Antibody Fv Design Against Formate Dehydrogenase

The target was formate dehydrogenase from Actinomycetes bacterium, with the sequence: MDISILTRMAGDIEKNIPVHEETYLRISEHLVKFWTPKMRSDFYQHVTSNRNDFSETLNKVVDELHAKANA

The starting antibody Fv, numbered sequentially along each chain, was: VH: EVTLKESGPALVKPTQTLTLTCTFSGFSLSDDYGWVGWIRQPPGKALEWLANIDFDDDKYYNPSLKNRLTISKDTSKNQVVLTMTNMDPVDTATYYCARFEDMAYQVWGQGTMVTVSS VL: DIQMTQSPSSLSASVGDRVTITCLASEDVFYPLAWYQQKPGKAPKLLIYAADQLESGVPSRFSGSGSGTDYTLTISSLQPEDFATYYCQQSDNLLSTFGGGTKVEIK

Computed backbone of the complex, before any changes:
Amino acid sequence: MDISILTRMAGDIEKNIPVHEETYLRISEHLVKFWTPKMRSDFYQHVTSNRNDFSETLNKVVDELHAKANA
Amino acid sequence: EVTLKESGPALVKPTQTLTLTCTFSGFSLSDDYGWVGWIRQPPGKALEWLANIDFDDDKYYNPSLKNRLTISKDTSKNQVVLTMTNMDPVDTATYYCARFEDMAYQVWGQGTMVTVSS
Amino acid sequence: DIQMTQSPSSLSASVGDRVTITCLASEDVFYPLAWYQQKPGKAPKLLIYAADQLESGVPSRFSGSGSGTDYTLTISSLQPEDFATYYCQQSDNLLSTFGGGTKVEIK
Repeated sequence: MDISILTRMAGDIEKNIPVHEETYLRISEHLVKFWTPKMRSDFYQHVTSNRNDFSETLNKVVDELHAKANA
Repeated sequence: EVTLKESGPALVKPTQTLTLTCTFSGFSLSDDYGWVGWIRQPPGKALEWLANIDFDDDKYYNPSLKNRLTISKDTSKNQVVLTMTNMDPVDTATYYCARFEDMAYQVWGQGTMVTVSS
Repeated sequence: DIQMTQSPSSLSASVGDRVTITCLASEDVFYPLAWYQQKPGKAPKLLIYAADQLESGVPSRFSGSGSGTDYTLTISSLQPEDFATYYCQQSDNLLSTFGGGTKVEIK
């Protein structure tokens, strides 16, 4: 799936979840269930290469995804 | 090529337990993503989701049926098994198993018709 | 528990018509929303995944749109092979819910 579509989906998910402190865990659980390993890996590489372009929450999401993949 | 096939009894008596097996090929439930789900369809009626089992052995059930359903997998046999207790004539339906991947049920089995009657 | 209200339950249309089918979710649904076509005696066939992504091999006259609670399947020019029943389906809460279906019949 194109990285621009992955970025749009992640942003829309974040925008619609109101609880800020727990938001990254909820988003990461969603991505583990619905995104393929390749989609998650591509998003991780894109966000970590462009951290200043993404919210603190989405940066935490990709770090959580990476930690789960390596656990 | 991904395929799934349902097997089990065509006729079940009221109060009996139904056991259905989904045998699949072209993928494994030991991968890092996706799941197999069971969906049924009474004759002339809408699709109704029953249960999912995913790659990390998490199980999810239709809340209205959860006390009657048990789902399990045998990754060495490429099988998923659904058990439904206390069958009733209203449970007469075609039962499908399907692979959920990329946010949808991508590939479906042909379905198996289960009739519940005396 | 997310409910999907699909409308209309049936419609009659002619070849070449533009057909629109809607699904209303009881809560916001984020992208695990799909549309299926089913013909009598056959398993459902995936048309649209992730709300608006066309499945490989599906004709471009099919399209999905919407976000949040309101979702739409459009057939831009109905063909004879498109007379079938259509279902929406969500999985956002890790449970799956299908809409009640829309039967598209020959006018």

All structures and binding outcomes described here came from computation, not experiment.

The first design, heavy Y33H + light D92N, came out ahead of the starting antibody in the prediction and became the current lead. In CDR-H1, histidine rested against target T36 and P37 just as tyrosine had, while light N92 in CDR-L3, like the aspartate before it, only grazed target H30 and F34. These unchanged contacts did not explain the gain.

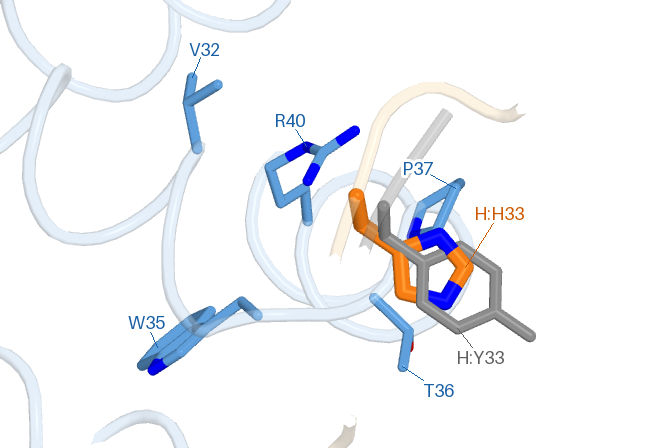
Heavy Y33H near target T36 and P37, with the old side chain in gray, the new one in orange and target residues in blue. These views use one predicted model apiece and draw its polar contacts as dashes; only those that persist from model to model count as bonds in the text.

Heavy H33V + light Q53Y + light S91Y was predicted to bind far worse than the current lead. Heavy H33 had lain against target T36 and P37, light Q53 against target I5, and light S91 at the edge of target F34. The variant could not be placed reliably, so loss of the histidine ring and crowding by either tyrosine remained only possible causes.

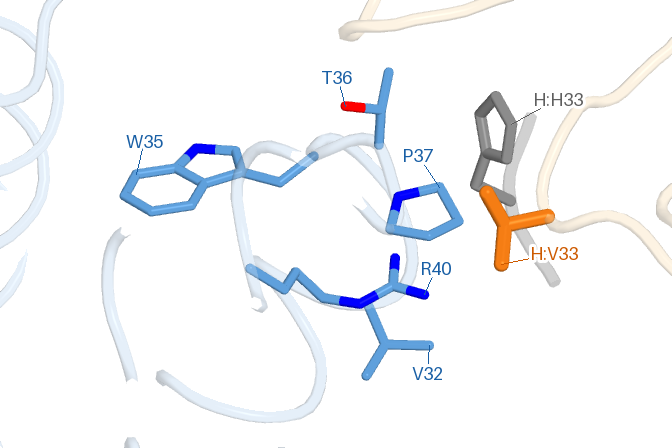
Heavy H33V, overlaid on the earlier pose, near target T36 and P37.

Heavy H33G + heavy D102T + heavy M103I came out behind in the prediction. Besides removing the ring next to target T36 and P37, it altered CDR-H3, where D102 had skirted target F34, T36 and M39, and M103 had nestled against target M9, F34 and W35. No dependable pose emerged, but branched isoleucine may have fitted that hydrophobic patch less well than flexible methionine.

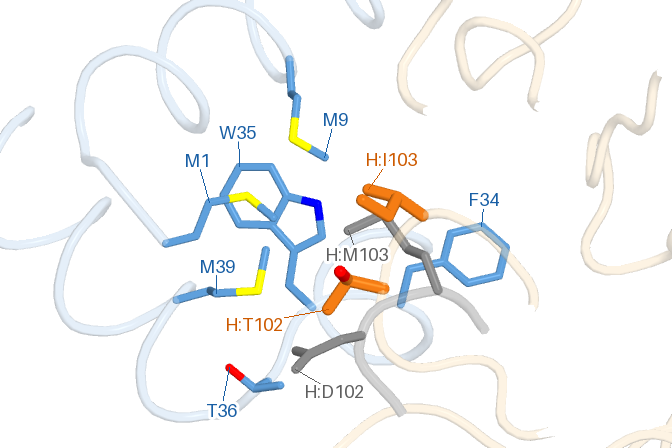
Heavy D102T + heavy M103I with target M9, F34, W35, T36 and M39.

The combination heavy G34A + light Y49T + light D52G was computed to be unfavorable. Light D52 had formed a salt bridge with target R8, and light Y49 had touched target M1, whereas none of the new residues held a steady contact. The pose shifted, bringing light F30 onto target I13, I17 and H30 but separating heavy D32 from target P37 and R40, and heavy H33 from target T36. The added packing apparently failed to offset the losses.

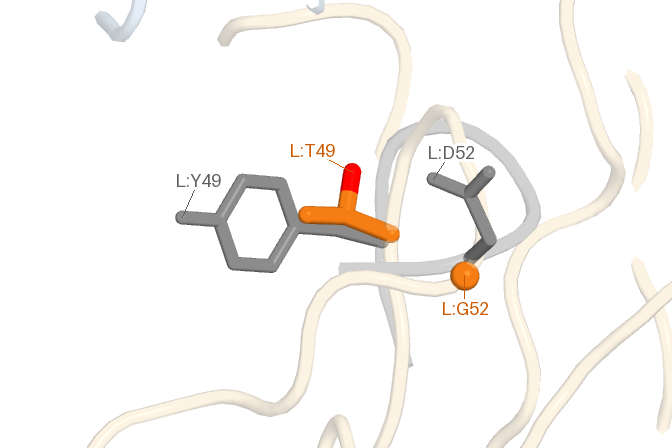
Light D52G + light Y49T, with the old binder overlaid on the new pose and no target residue near enough to draw.

For heavy H33Y + heavy D54N + heavy D58P, binding was predicted to be worse. The design restored the original tyrosine and removed both CDR-H2 aspartates that had formed salt bridges with target K33. Losing this charge pairing was a plausible cause, as was backbone strain from proline, but the modelled complex was too uncertain to tell.

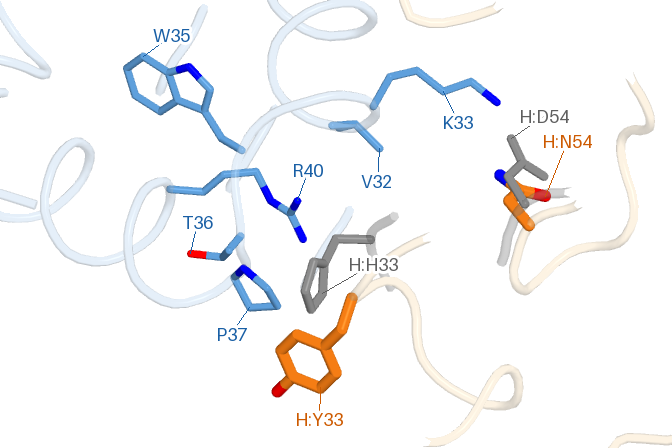
Heavy H33Y + heavy D54N, overlaid on the earlier pose, near target K33, T36 and P37.

Heavy D32S + heavy D54G + heavy F100L fell far behind in the prediction. In the current lead, heavy D32 and D54 had paired with target R40 and K33, respectively, and heavy F100 had leaned on target F34. Stripping two acids and an aromatic ring probably removed too much support, although no reliable pose was available to confirm it.

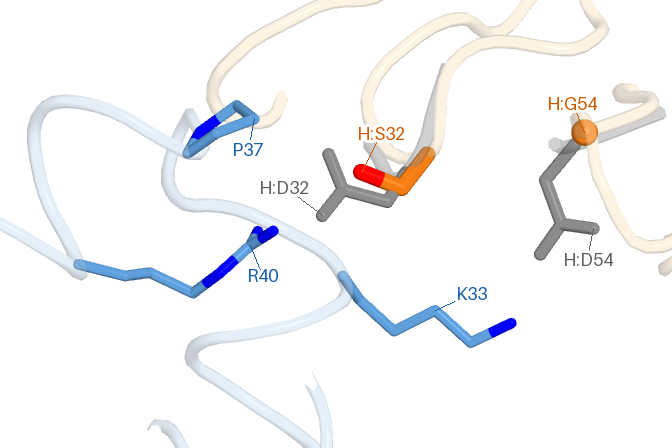
Heavy D32S + heavy D54G, overlaid on the earlier pose, with target K33, P37 and R40.

The single mutation heavy D102Y was computed to be favorable and was carried forward. Where aspartate had only brushed target F34, T36 and M39, tyrosine packed against T36 and M39. A broad ring presumably suited this partly nonpolar surface better than a short, charged side chain, even though heavy M103 lost contact with target W35, and light Y49 loosened from target M1.

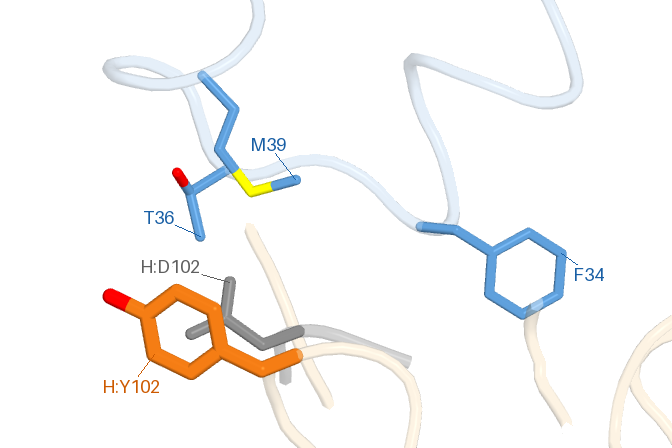
Heavy D102Y beside target F34, T36 and M39.

Light D28Q, on its own, was predicted to bind far worse. This CDR-L1 aspartate had made only glancing contact with target N16, and the variant had no trustworthy pose. So marginal a contact did not account for so large a drop.

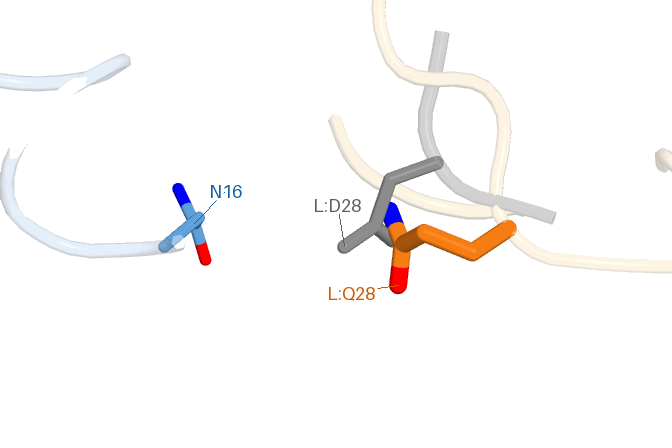
Light D28Q, overlaid on the earlier pose, beside target N16.

With heavy D58R + heavy Y60W, the antibody came out far behind in the prediction. Heavy D58 had formed a salt bridge with target K33, which heavy Y60 had just reached, and neither replacement kept a steady contact. In the shifted pose, light F30 and Y31 gained packing, but the salt bridges from heavy D54 to target K33 and heavy D32 to target R40 broke. Repulsion between the new arginine and the target lysine was a reasonable inference.

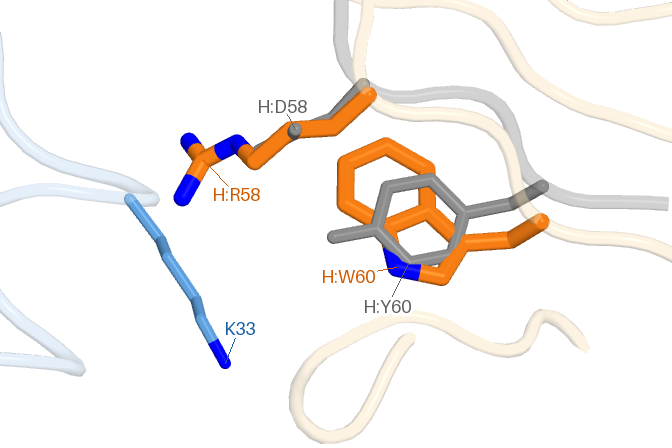
Heavy D58R + heavy Y60W with target K33.

Light P32L + light Y49H was computed to be strongly unfavorable. The CDR-L1 proline had sat against target H30 and F34, while the framework tyrosine had scarcely reached target M1. With no convincing placement of the variant, the contacts left the cause unresolved.

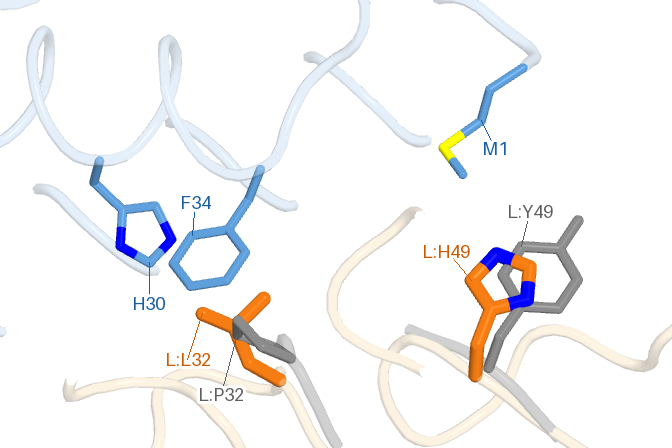
Light P32L + light Y49H, overlaid on the earlier pose, with target M1, H30 and F34.

Light D28Q + light D52W + light N93D was predicted to bind better and became the current lead. In CDR-L2, W52 traded the salt bridge with target R8 for packing across target R8, M9 and D12. Light Q28 still only grazed target N16, and light position 93 remained without a steady contact. Elsewhere, heavy H33 gained contacts with target V32 and K33, and heavy Y102 reached target M1, while heavy D32 lost its salt bridge and light Y31 its hydrogen bonds to target R8 and D12. The broad tryptophan ring was the most visible explanation, but it was never tested alone. Light D28Q, computed to be very costly by itself, was tolerated in this company.

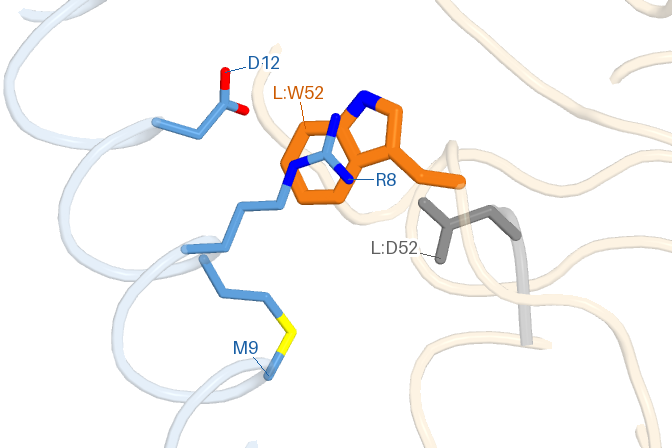
Light D52W beside target R8, M9 and D12.

Heavy M103W + light P32L + light Y49W came out ahead in the prediction, and all three mutations were kept. Heavy W103 retained methionine's contacts with target M9 and F34, extended to W35 and M39, and hydrogen-bonded to the F34 backbone, as an indole can and a methionine side chain cannot. Light W49 covered target M1 and I5, while light L32 kept target F34 but gave up H30. Light Q28 settled against target N16, and heavy H33 withdrew from target V32 and K33. Fuller hydrophobic coverage probably helped, though the role of light P32L was unclear, since it had also appeared in an unfavorable design.

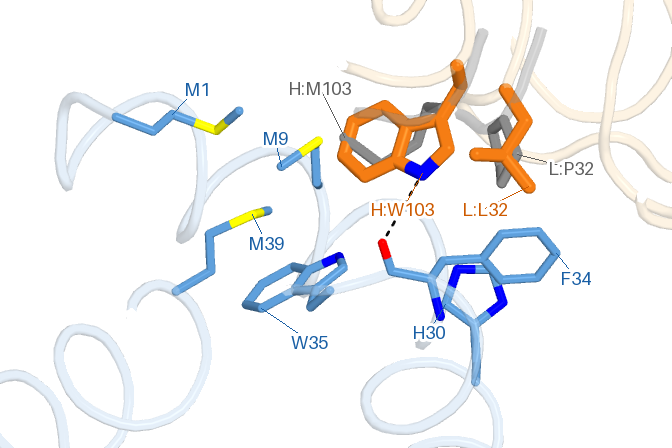
Heavy M103W + light P32L among target M9, H30, F34, W35 and M39.

Predicted binding was far worse for heavy W103I + light Y31F. Light Y31 had packed against target M9, I13 and H30 and hydrogen-bonded to target H30 and W35, presumably through the hydroxyl that phenylalanine lacks. Isoleucine likewise offered neither the reach nor the hydrogen-bond donor of heavy W103. Either loss could have mattered, and the variant's pose was uncertain.

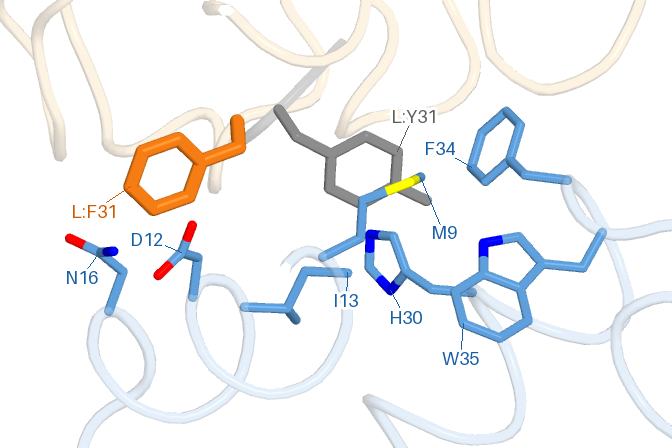
Light Y31F among target M9, D12, I13, H30 and W35.

Heavy Y102R + light F30I + light N92Y was computed to be highly unfavorable. Heavy R102 still touched target M1, light I30 kept target I13 and N16 but exchanged I17 for H30, and light Y92 settled on target F34. However, heavy W103 lost target W35, and light Y31 lost its backbone hydrogen bond with target D12. Disturbance of these neighbors may have contributed, although the modest changes did not fully explain the drop.

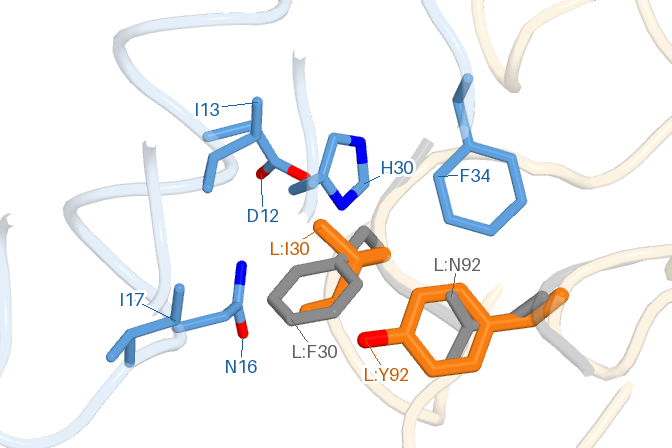
Light F30I + light N92Y with target I13, N16, I17, H30 and F34.

Light Y31F + light S91G + light L94F came out far behind in the prediction. It again removed the hydroxyl facing target H30 and W35, and it altered CDR-L3, where S91 had bordered target F34 and L94 had rested on target K33 and F34. No reliable pose resulted. Both designs containing light Y31F fared poorly, which suggested a role for the hydroxyl without isolating it.

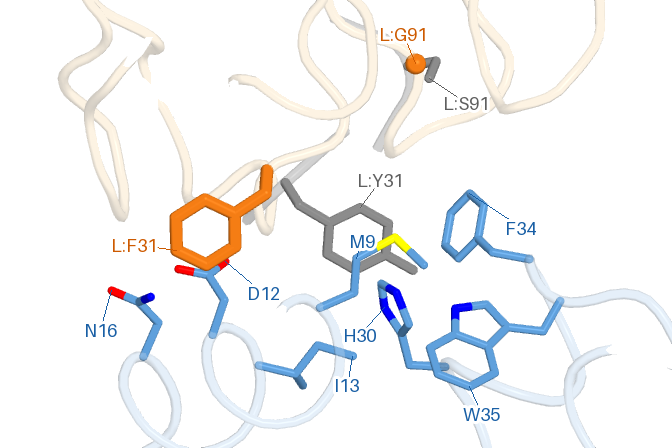
Light Y31F + light S91G, overlaid on the earlier pose, near target H30, F34 and W35.

The best design overall therefore carried heavy Y33H + D102Y + M103W and light D28Q + P32L + Y49W + D52W + D92N + N93D. It had a confidently modelled interface and was predicted to bind far better than the starting antibody.

Its sequence was: VH: EVTLKESGPALVKPTQTLTLTCTFSGFSLSDDHGWVGWIRQPPGKALEWLANIDFDDDKYYNPSLKNRLTISKDTSKNQVVLTMTNMDPVDTATYYCARFEYWAYQVWGQGTMVTVSS VL: DIQMTQSPSSLSASVGDRVTITCLASEQVFYLLAWYQQKPGKAPKLLIWAAWQLESGVPSRFSGSGSGTDYTLTISSLQPEDFATYYCQQSNDLLSTFGGGTKVEIK

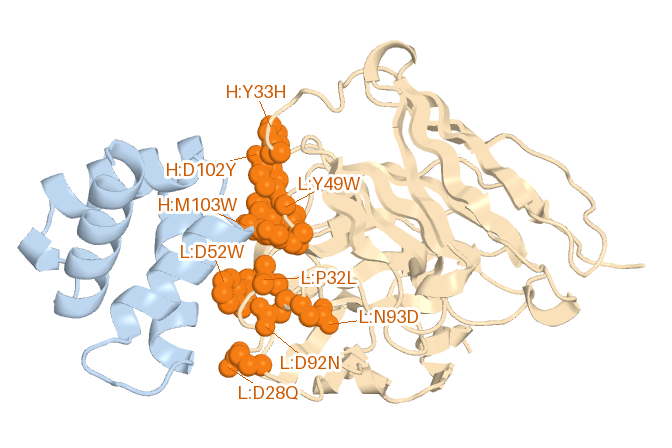
The final complex, with the target in pale blue, the binder in pale orange and side chains that differ from the start as orange spheres.

Taken together, the predictions favored large aromatic side chains over the target's hydrophobic surface, especially rings that could also form hydrogen bonds. At the center were tryptophan at heavy 103, against target M9, F34, W35 and M39, and tyrosine at light 31, bonded to target H30 and W35. Around them, light W52 covered target R8, M9 and D12, light W49 and heavy Y102 met target M1, and light F30 lay along target I13, N16 and I17. Leucines at light 32 and 94 flanked target F34. Polar residues completed the interface, with heavy H33 on target T36, light Q28 on target N16, light Q53 on target I5, and light S67 hydrogen-bonded to target D12 and N16.

The predictions disfavored designs that put isoleucine at heavy 103, removed the hydroxyl at light 31, reduced heavy 33 to valine or glycine, or replaced the acids at heavy 54 and 58 while they paired with target K33, although those salt bridges were not among the final contacts. Each of these cautions came from combined mutations, and light D28Q showed how strongly a computed outcome could depend on the accompanying changes.